# Notebook: a three-helix minibinder against archaeal HypA

A loop arginine gives this site its character: two acidic side chains of the starting binder reach for it at once. It belongs to HypA, an archaeal metallochaperone that helps deliver nickel to hydrogenase. The structures and the effects on binding described here were all computed; none was measured at the bench.

Target sequence: MAYRVPTDEILVASIAAAIRDMEMIGSQRQFTDLVRDELHHIDPKYGITEERVRRVAINAGLVRVDVKTRDTGEILDITMCPVCSSRLKQIRGETIYRKVATIAKECPICSFSMRATRLVPVRYTFYNAYPRRPISKRDEQRTL

Starting binder sequence: NFLMRRFRRFKRLLEEIERIRNPERQRRGLIILYDAVDIFEDIAAARERRLRRAGRSTRRVRRARRAYRDLRREVRRLIRELERSQ

The arginine is the target's Arg132. In the starting model, Asp38 and Asp42 on binder helix 2 both formed salt bridges with it, and Asp35 paired with the target's Arg20. Between these charges the surface is greasy. Binder Ile32 rested on the target's Ala13 and Ile42, and binder Phe40 on its Val12 and Leu62. Helix 1 ran along the target's Glu9, Ile10, Val12 and Ala60, while helix 3 added only Arg76, against the target's Leu144.

Each variant was built on the running best, the strongest predicted design so far. The starting design held that place first.

## p.Arg9Lys and p.Ala46Asp

This variant paired p.Arg9Lys on helix 1 with p.Ala46Asp on helix 2, and the modelled interaction got stronger than in the starting design. Both swaps were carried forward. Lys9 kept the contact that Arg9 had made with the target's Glu9, one positive charge replacing another beside an acid. Ala46 had only grazed the target's Tyr130, whereas Asp46 hydrogen-bonded to it and lay against it. That added polar contact may explain the gain, but the swaps were tested together.

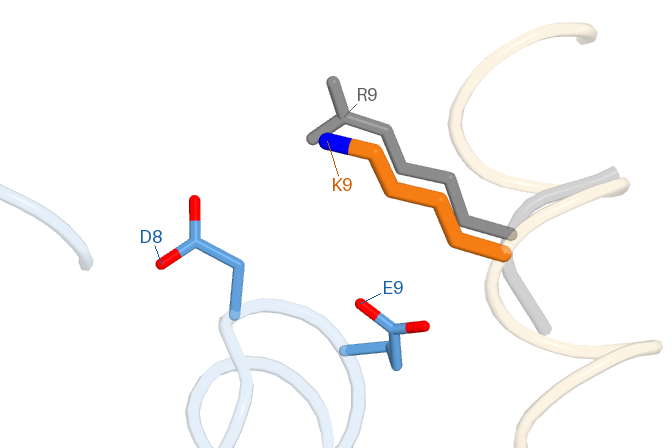
Close-up of p.Arg9Lys beside the target's Asp8 and Glu9, with the old side chain gray, the new one orange and the target's residues blue. The close-ups each come from a single predicted structure, whose polar contacts are dashed; some don't hold up in repeat predictions, and the text doesn't count them.

## p.Arg6Leu, p.Arg25Lys and p.Ile43Val

With p.Arg6Leu on helix 1 and p.Arg25Lys and p.Ile43Val on helix 2, the modelled interaction became much weaker, so the running best stood. Arg6 had rested on the target's Val12; Leu6 shifted to its Glu9. Lys25 lost the contact Arg25 had made with the target's Pro44, while Val43 stayed on Tyr130 as Ile43 had. Nearby, binder Phe10 left the target's Val12 for Glu9, Ile32 lost the target's Glu38, and Asp35 lost its Ala17. These losses suggest a looser fit, without showing which swap was to blame.

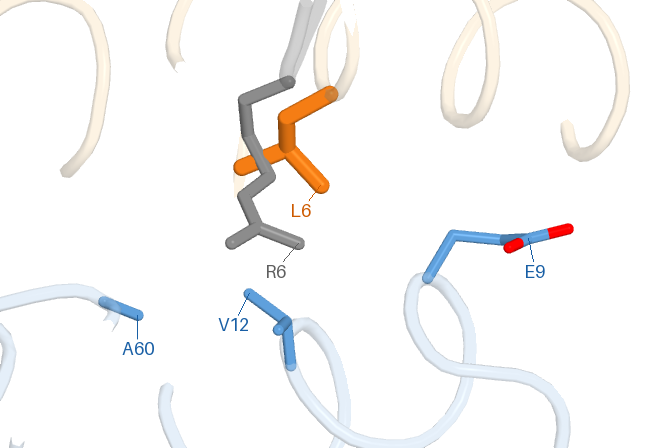
Close-up of p.Arg6Leu with the target's Glu9, Val12 and Ala60.

## p.Arg5Glu, p.Ala36Gly and p.Arg73Ile

The swaps here were p.Arg5Glu on helix 1, p.Ala36Gly on helix 2 and p.Arg73Ile on helix 3. Together they made the modelled interaction stronger, and all three joined the running best. Only position 36 met the target: Ala36 had sat against its Ala13, and the smaller Gly36 merely grazed Ala13 and Ala16. Positions 5 and 73 had no lasting target contact before or after. Binder Asp35 also gave up some packing against the target's Arg20. The contacts do not explain the improvement.

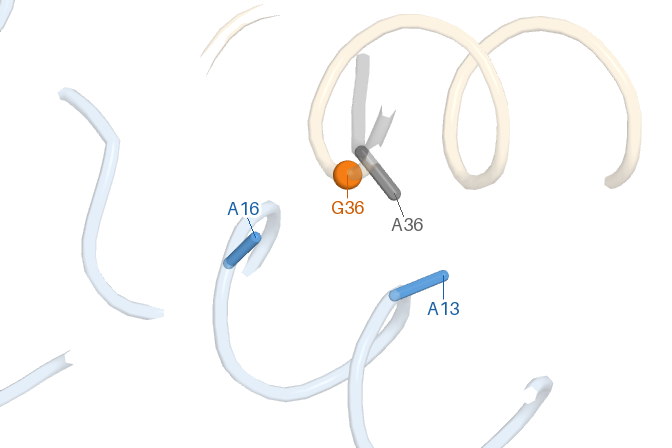
Close-up of p.Ala36Gly with the target's Ala13 and Ala16.

## p.Ile32Lys, p.Leu33Gln and p.Glu83Lys

Two swaps on helix 2, p.Ile32Lys and p.Leu33Gln, were joined by p.Glu83Lys on helix 3. The modelled interaction weakened greatly and nothing was kept. Ile32 had been nestled among the target's Ala13, Ser14, Ala17, Glu38 and Ile42. Leu33 had lightly touched Ala13, and Glu83 the target's Thr143. The model no longer settled on a way for the binder to sit, so any new contacts are unknown. A likely reason is that a charged lysine at position 32 suits this largely greasy pocket poorly.

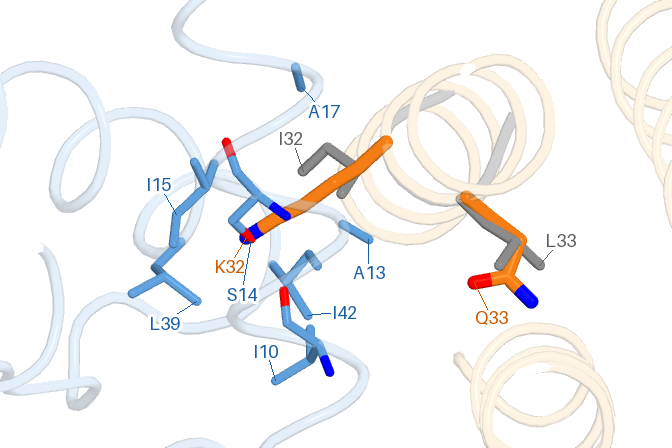
Close-up of p.Ile32Lys and p.Leu33Gln, laid onto the earlier design's pose, with target residues including Ala13, Ser14, Ala17 and Ile42.

## p.Asp38Glu and p.Ile43Phe

Combining p.Asp38Glu with p.Ile43Phe, both on helix 2, left the modelled interaction far weaker, and the running best did not change. Asp38 had formed salt bridges with the target's Arg20 and Arg132, while Ile43 had rested on its Tyr130. No reliable placement of the variant emerged, so its contacts cannot be read. Glutamate preserves the negative charge, which makes the bulkier Phe43 the likelier culprit, though this is only an inference.

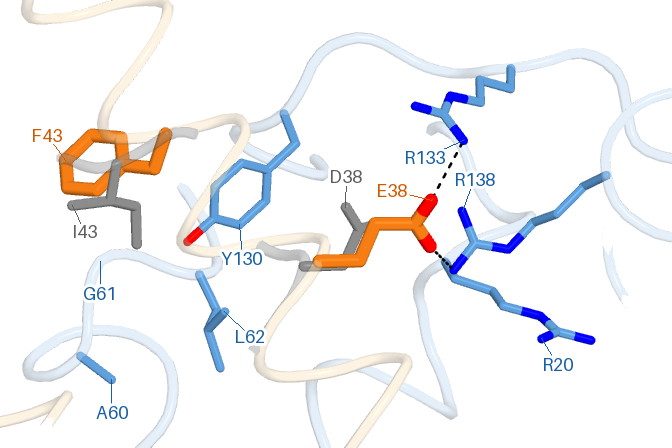
Close-up of p.Asp38Glu and p.Ile43Phe with target residues including Arg20, Leu62 and Tyr130.

## p.Arg25Leu, p.Asp38Asn and p.Arg76Lys

This variant held p.Arg25Leu and p.Asp38Asn on helix 2 and p.Arg76Lys on helix 3. Its modelled interaction was much weaker, and the swaps were dropped. In the running best, Arg25 only skimmed the target's His41, Ile42 and Pro44, and Arg76 had no steady contact. Asp38 was the firm one, salt-bridged to the target's Arg20 and Arg132. Asparagine has no charge with which to keep those bridges, a plausible reason for the drop. The binding position was again uncertain, so the new contacts remain unknown.

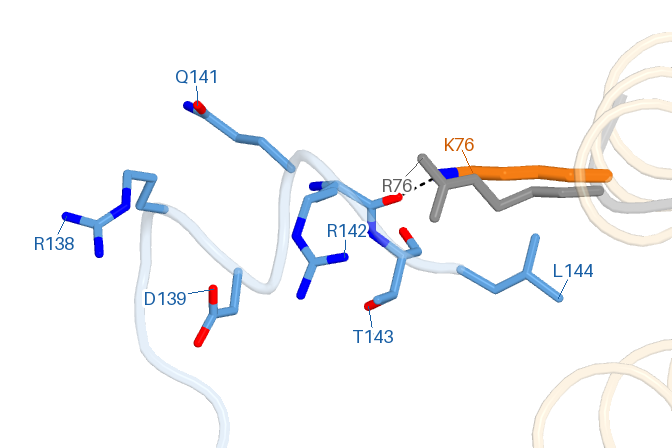
Close-up of p.Arg76Lys with target residues including Arg142, Thr143 and Leu144.

## p.Lys9Pro and p.Arg28Lys

Here p.Lys9Pro on helix 1 came with p.Arg28Lys on helix 2, and a large predicted loss followed: the modelled interaction got far weaker. The running best stayed in place. Pro9 still met the target's Glu9, and Lys28 still lay on its His41, but without the hydrogen bond Arg28 had made. Binder Arg6 gained a salt bridge with the target's Glu9, Phe10 moved onto that same residue, and the side chain of Arg25 hydrogen-bonded to the backbone of His41. Against this, Leu13 lost the target's Glu9, Asp35 its bridge to Arg142, and Phe40 its hold on Leu62. Proline tends to disrupt helices, which may be why contacts shifted so widely.

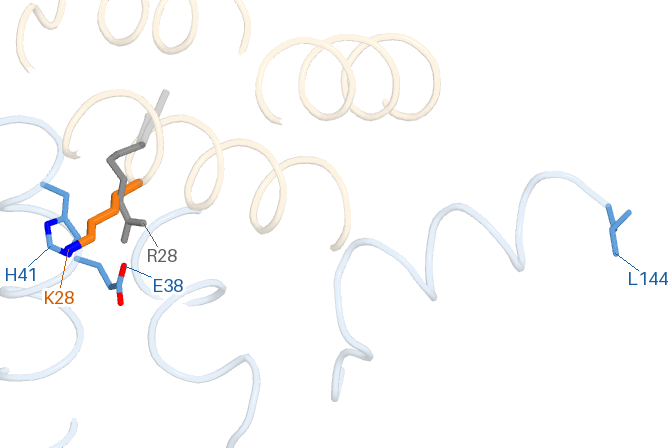
Close-up of p.Arg28Lys with the target's Glu38, His41 and Leu144.

## p.Lys9Ser, p.Arg28Thr and p.Asp38Gln

The variant with p.Lys9Ser on helix 1 and p.Arg28Thr and p.Asp38Gln on helix 2 had a much weaker modelled interaction, and was set aside. All three original side chains had been in use: Lys9 on the target's Glu9, Arg28 hydrogen-bonded to its His41, and Asp38 bridged to its Arg20 and Arg132. What replaced those contacts is unclear, because the model gave no trustworthy pose. Each swap traded a charged side chain for a neutral one, probably a poor exchange opposite charged partners.

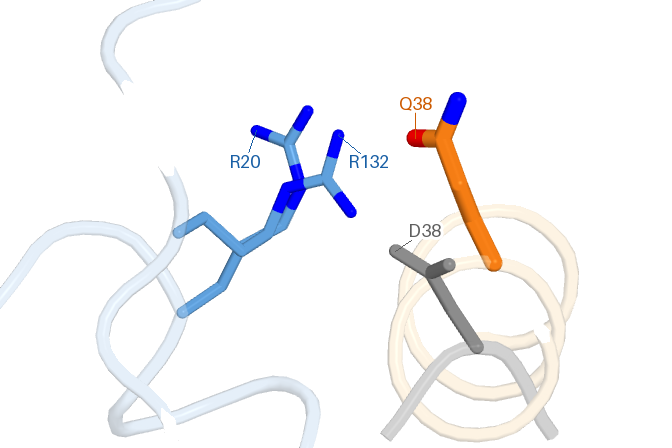
Close-up of p.Asp38Gln with the target's Arg20 and Arg132.

## p.Arg6Asn and p.Glu16Phe

Both swaps, p.Arg6Asn and p.Glu16Phe, lay on helix 1; with them the modelled interaction got far weaker, and neither was retained. Arg6 had formed a salt bridge with the target's Asp8, but Asn6 held nothing steadily. Glu16 had paired with the target's Arg4, and Phe16 lay on its Ile10 instead. Binder Phe2 gained the target's Ala60, Phe10 its Ala13, and Arg12 a salt bridge with its Glu9. Asp35 lost its bridge to the target's Arg142, and Phe40 lost Leu62. This mixture of gains and losses does not account for so large a drop.

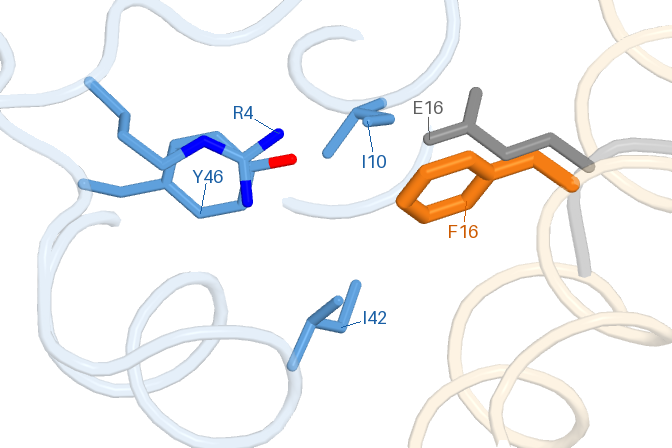
Close-up of p.Glu16Phe with the target's Arg4, Ile10, Ile42 and Tyr46.

## p.Arg6Ile, p.Glu16Leu, p.Arg25Glu and p.Asp35Leu

Four swaps arrived together: p.Arg6Ile and p.Glu16Leu on helix 1, p.Arg25Glu and p.Asp35Leu on helix 2. The modelled interaction was greatly weakened, so the running best remained. Before, Arg6 had bridged the target's Asp8, Glu16 its Arg4, and Asp35 both Arg20 and Arg142, with further packing on Ala17. Arg25 had only brushed His41, Ile42 and Pro44. The variant had no dependable pose to inspect. Removing three charges and reversing a fourth may simply have been too much at once, and no single swap can be singled out.

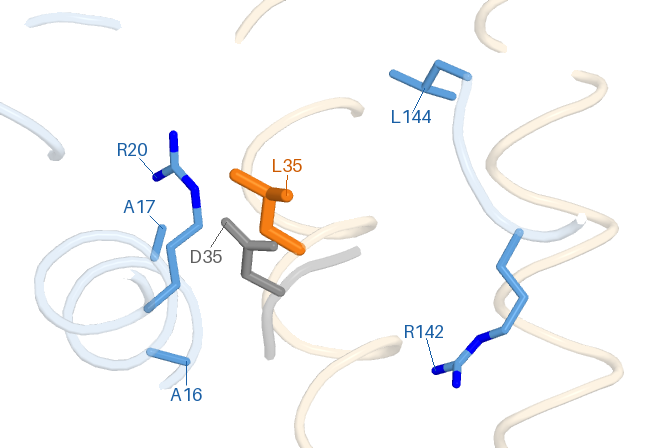
Close-up of p.Asp35Leu with the target's Ala16, Ala17, Arg20, Arg142 and Leu144.

## p.Asp38Glu, p.Ile43Met and p.Glu83Lys

Helix 2 received p.Asp38Glu and p.Ile43Met, and helix 3 p.Glu83Lys. The modelled interaction stayed about as strong as before, so the running best was left alone. Glu38 kept the salt bridge with the target's Arg132 but gave up Arg20, while Met43 stayed on Tyr130. Lys83 lost Glu83's faint touch on Thr143. Binder Phe2 gained the target's Ala60, Phe10 its Ala13, and Arg12 a bridge to its Glu9, as Asp46 lost its hydrogen bond to Tyr130. Glutamate's retained charge probably helps it stand in for aspartate. The contrast with the Glu38 and Phe43 variant adds to the suspicion about Phe43, although position 83 also differed.

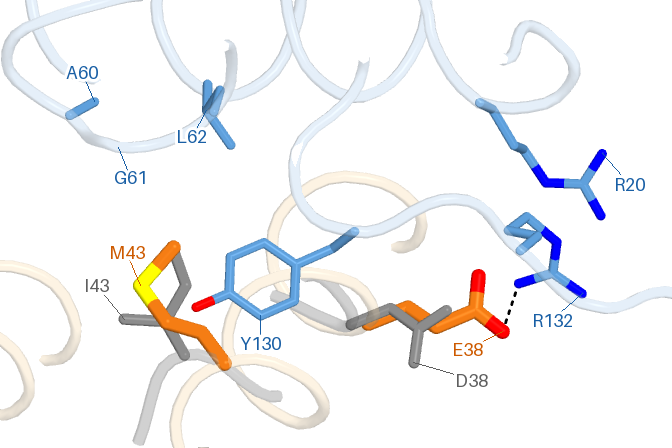
Close-up of p.Asp38Glu and p.Ile43Met with target residues including Arg20, Leu62, Tyr130 and Arg132.

## p.Arg6Leu, p.Ile39Met and p.Asp42Gly

Changing helix 1 by p.Arg6Leu and helix 2 by p.Ile39Met and p.Asp42Gly made little difference to the strength of the modelled interaction, and the swaps were not carried forward. Leu6 grazed the target's Glu9 and Val12 where Arg6 had bridged Asp8. Gly42 lost the salt bridge to Arg132. Met39 kept the target's Ala16 and gained Ile19 and Leu62, but left Tyr130. Elsewhere, Phe2 gained the target's Ala60 and Phe10 its Glu9, while Asp46 lost its hydrogen bond to Tyr130. Methionine's added greasy contacts may have offset the lost charge pairs.

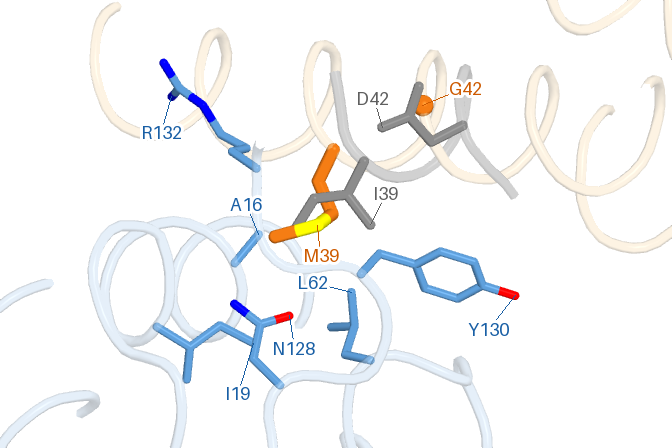
Close-up of p.Ile39Met and p.Asp42Gly with target residues including Ala16, Ile19, Leu62, Tyr130 and Arg132.

## p.Arg25Ile, p.Arg28Met and p.Arg80Lys

With p.Arg25Ile and p.Arg28Met on helix 2 and p.Arg80Lys on helix 3, the modelled interaction was again nearly unchanged in strength, and the running best held. Ile25 settled on the target's Ile42, a firmer contact than Arg25's light touches. Met28 still covered His41 but lost the hydrogen bond. Position 80 had no steady contact either way, and binder Glu16 lost its bridge to the target's Arg4. The new greasy contact at Ile42 could have balanced the polar losses.

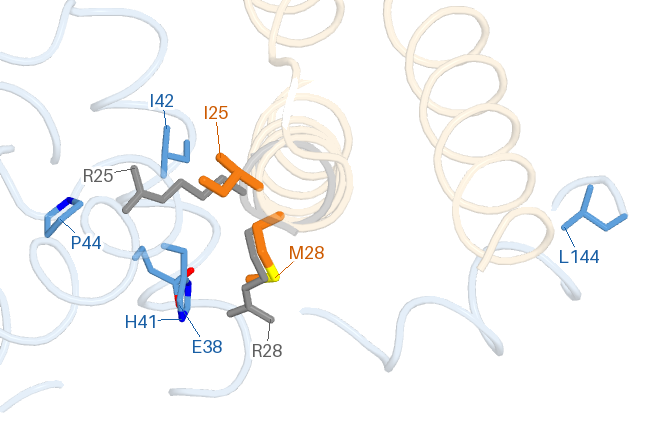
Close-up of p.Arg25Ile and p.Arg28Met with the target's Glu38, His41, Ile42, Pro44 and Leu144.

## p.Arg25Lys, p.Asp35Ala, p.Asp38Glu and p.Ile39Met

All four swaps, p.Arg25Lys, p.Asp35Ala, p.Asp38Glu and p.Ile39Met, fell on helix 2. The modelled interaction grew stronger, and all were carried forward. Lys25 rested on the target's Ile42. Ala35 gave up the salt bridges to Arg20 and Arg142 but lay against Ala16 and Ala17. Glu38 kept its bridges to Arg20 and Arg132 and also packed along Arg132. Met39 held Ala16 and Tyr130 while adding Ile19 and Leu62. The one loss elsewhere was Glu16's bridge to the target's Arg4. Better greasy coverage with the key acid retained is a reasonable explanation, but the credit belongs to the group.

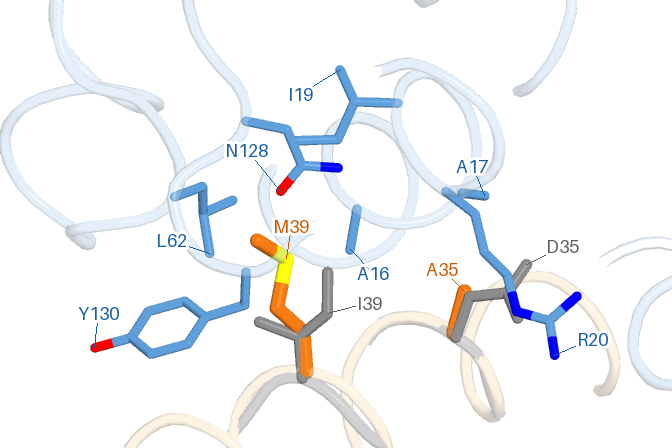
Close-up of p.Ile39Met and p.Asp35Ala with target residues including Ala16, Ala17, Ile19, Leu62 and Tyr130.

## p.Ile32Arg, p.Tyr34Glu, p.Ala35Ser and p.Glu83Arg

Three helix 2 swaps, p.Ile32Arg, p.Tyr34Glu and p.Ala35Ser, were combined with p.Glu83Arg on helix 3. The modelled interaction got weaker, and the running best was kept. Arg32 still lay on the target's Ala13 and Ile42, and added a salt bridge with Glu38 and a hydrogen bond to His41, but lost Ser14. Glu34 only skimmed Arg20, whereas Tyr34 had rested on Leu144. Ser35 kept Ala35's contacts, and position 83 stayed without any. Binder Arg28 lost its hydrogen bond to His41. Glutamate is a poor substitute for an aromatic ring against greasy Leu144, which may be part of the cause.

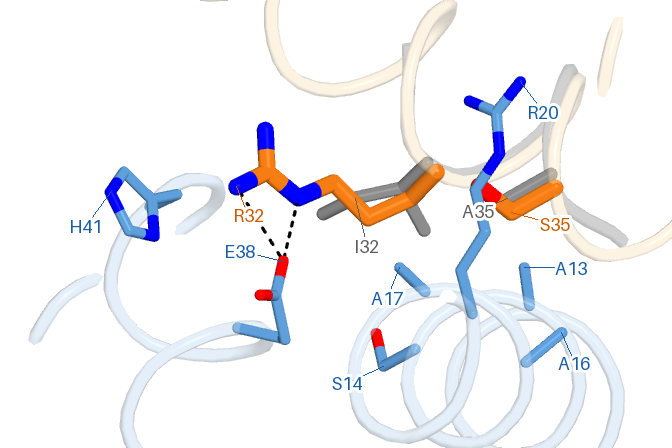
Close-up of p.Ile32Arg and p.Ala35Ser with target residues including Ala13, Ala16, Ala17, Glu38 and His41.

## p.Arg6Met, p.Leu13Pro, p.Glu38Asp and p.Phe40Tyr

This variant changed helix 1 by p.Arg6Met and p.Leu13Pro, and helix 2 by p.Glu38Asp and p.Phe40Tyr. A weaker modelled interaction resulted, so none was adopted. Met6 lay on the target's Glu9, where Arg6 had grazed Asp8, Val12 and Ala60. Pro13 kept Leu13's contacts with Glu9 and Ile10. Asp38 held Arg20 and Arg132, and added a salt bridge and a hydrogen bond from its own backbone to Arg142. Tyr40 kept the target's Val12 but lost Leu62. Binder Glu16 gained Arg4 and Tyr46, Ile32 gained Ala17, and Phe10 lost Val12. Tyrosine's added polarity may suit the greasy spot at Leu62 less well than phenylalanine.

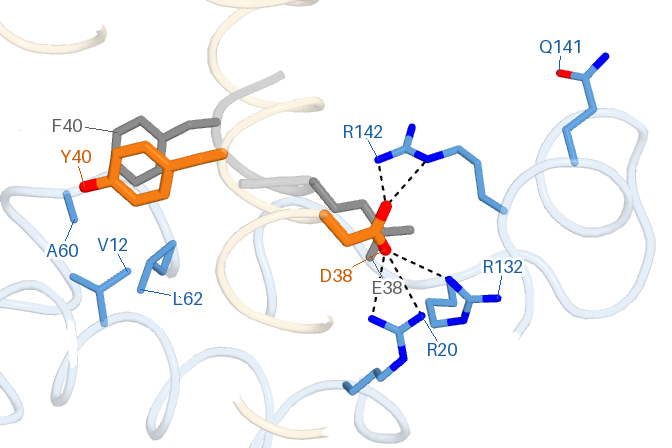
Close-up of p.Glu38Asp and p.Phe40Tyr with target residues including Val12, Arg20, Leu62, Arg132 and Arg142.

## p.Arg6Lys, p.Lys9His, p.Glu38Arg and p.Phe40Ile

Helix 1 carried p.Arg6Lys and p.Lys9His, and helix 2 p.Glu38Arg and p.Phe40Ile. The modelled interaction became far weaker, leaving the running best as it was. Glu38 had bridged the target's Arg20 and Arg132, Phe40 had covered Val12 and Leu62, Lys9 had met Glu9, and Arg6 had made only light contacts. The variant's own contacts are unknown, since no convincing pose was found. Arg38 would place a positive charge where the target already has two, so repulsion is a likely contributor.

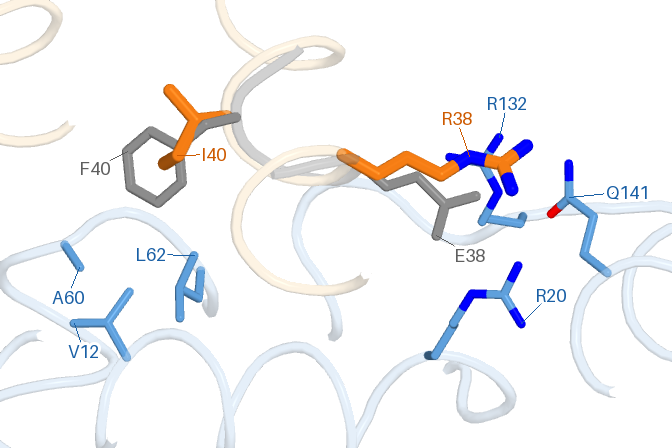
Close-up of p.Glu38Arg and p.Phe40Ile, laid onto the earlier design's pose, with target residues including Val12, Arg20, Leu62 and Arg132.

## The overall best

The overall best was the variant that introduced Lys25, Ala35, Glu38 and Met39, on top of the earlier Glu5, Lys9, Gly36, Asp46 and Ile73. Its modelled interaction was much stronger than the starting design's, and its predicted interface was confident.

Final binder sequence: NFLMERFRKFKRLLEEIERIRNPEKQRRGLIILYAGVEMFEDIAADRERRLRRAGRSTRRVRRARRAYRDLRIEVRRLIRELERSQ

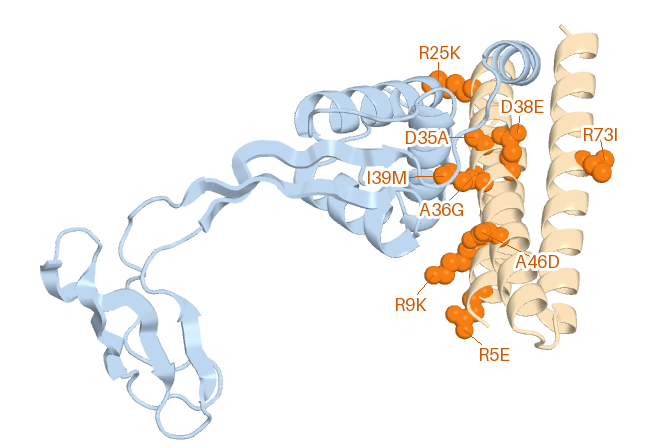
The whole final complex, with the target pale blue, the binder pale orange and the side chains that differ from the start shown as orange spheres.

## What this target wants from a binder

The predictions favor an acid at binder position 38, facing the target's Arg20 and Arg132. Aspartate and glutamate both appeared in strong designs, while every variant with asparagine, glutamine or arginine there fell far behind, always alongside other swaps. Asp42 also reaches Arg132 but looks less critical, since a variant with Gly42 held level.

Around that charge, the predictions favor greasy side chains of the right size. Ile32 suits the pocket near the target's Ala13 and Ile42; lysine and arginine there came with losses. Phe40 covers Val12 and Leu62, and both variants that replaced it were weaker. Met39 reaches Ala16, Ile19, Leu62 and Tyr130, and Ala35 fits against Ala16 and Ala17. At position 43, isoleucine or methionine looks safer than phenylalanine against Tyr130, where Asp46 adds a polar contact. Tyr34 is worth keeping on Leu144.

At the edges, Lys9 suits the target's Glu9, and Lys25 or Ile25 can rest on Ile42. Arg28 hydrogen-bonds to His41, though Met28 was tolerated in one combination. Position 6 remains unsettled: none of its replacements appeared in an improved design, yet Leu6 was once harmless.

The things to avoid are a positive charge facing Arg20 and Arg132, a charged side chain in the Ile32 pocket, and proline within helix 1, which appeared only in weaker variants. Since most swaps were tested in groups, these are leanings of the model, not settled rules.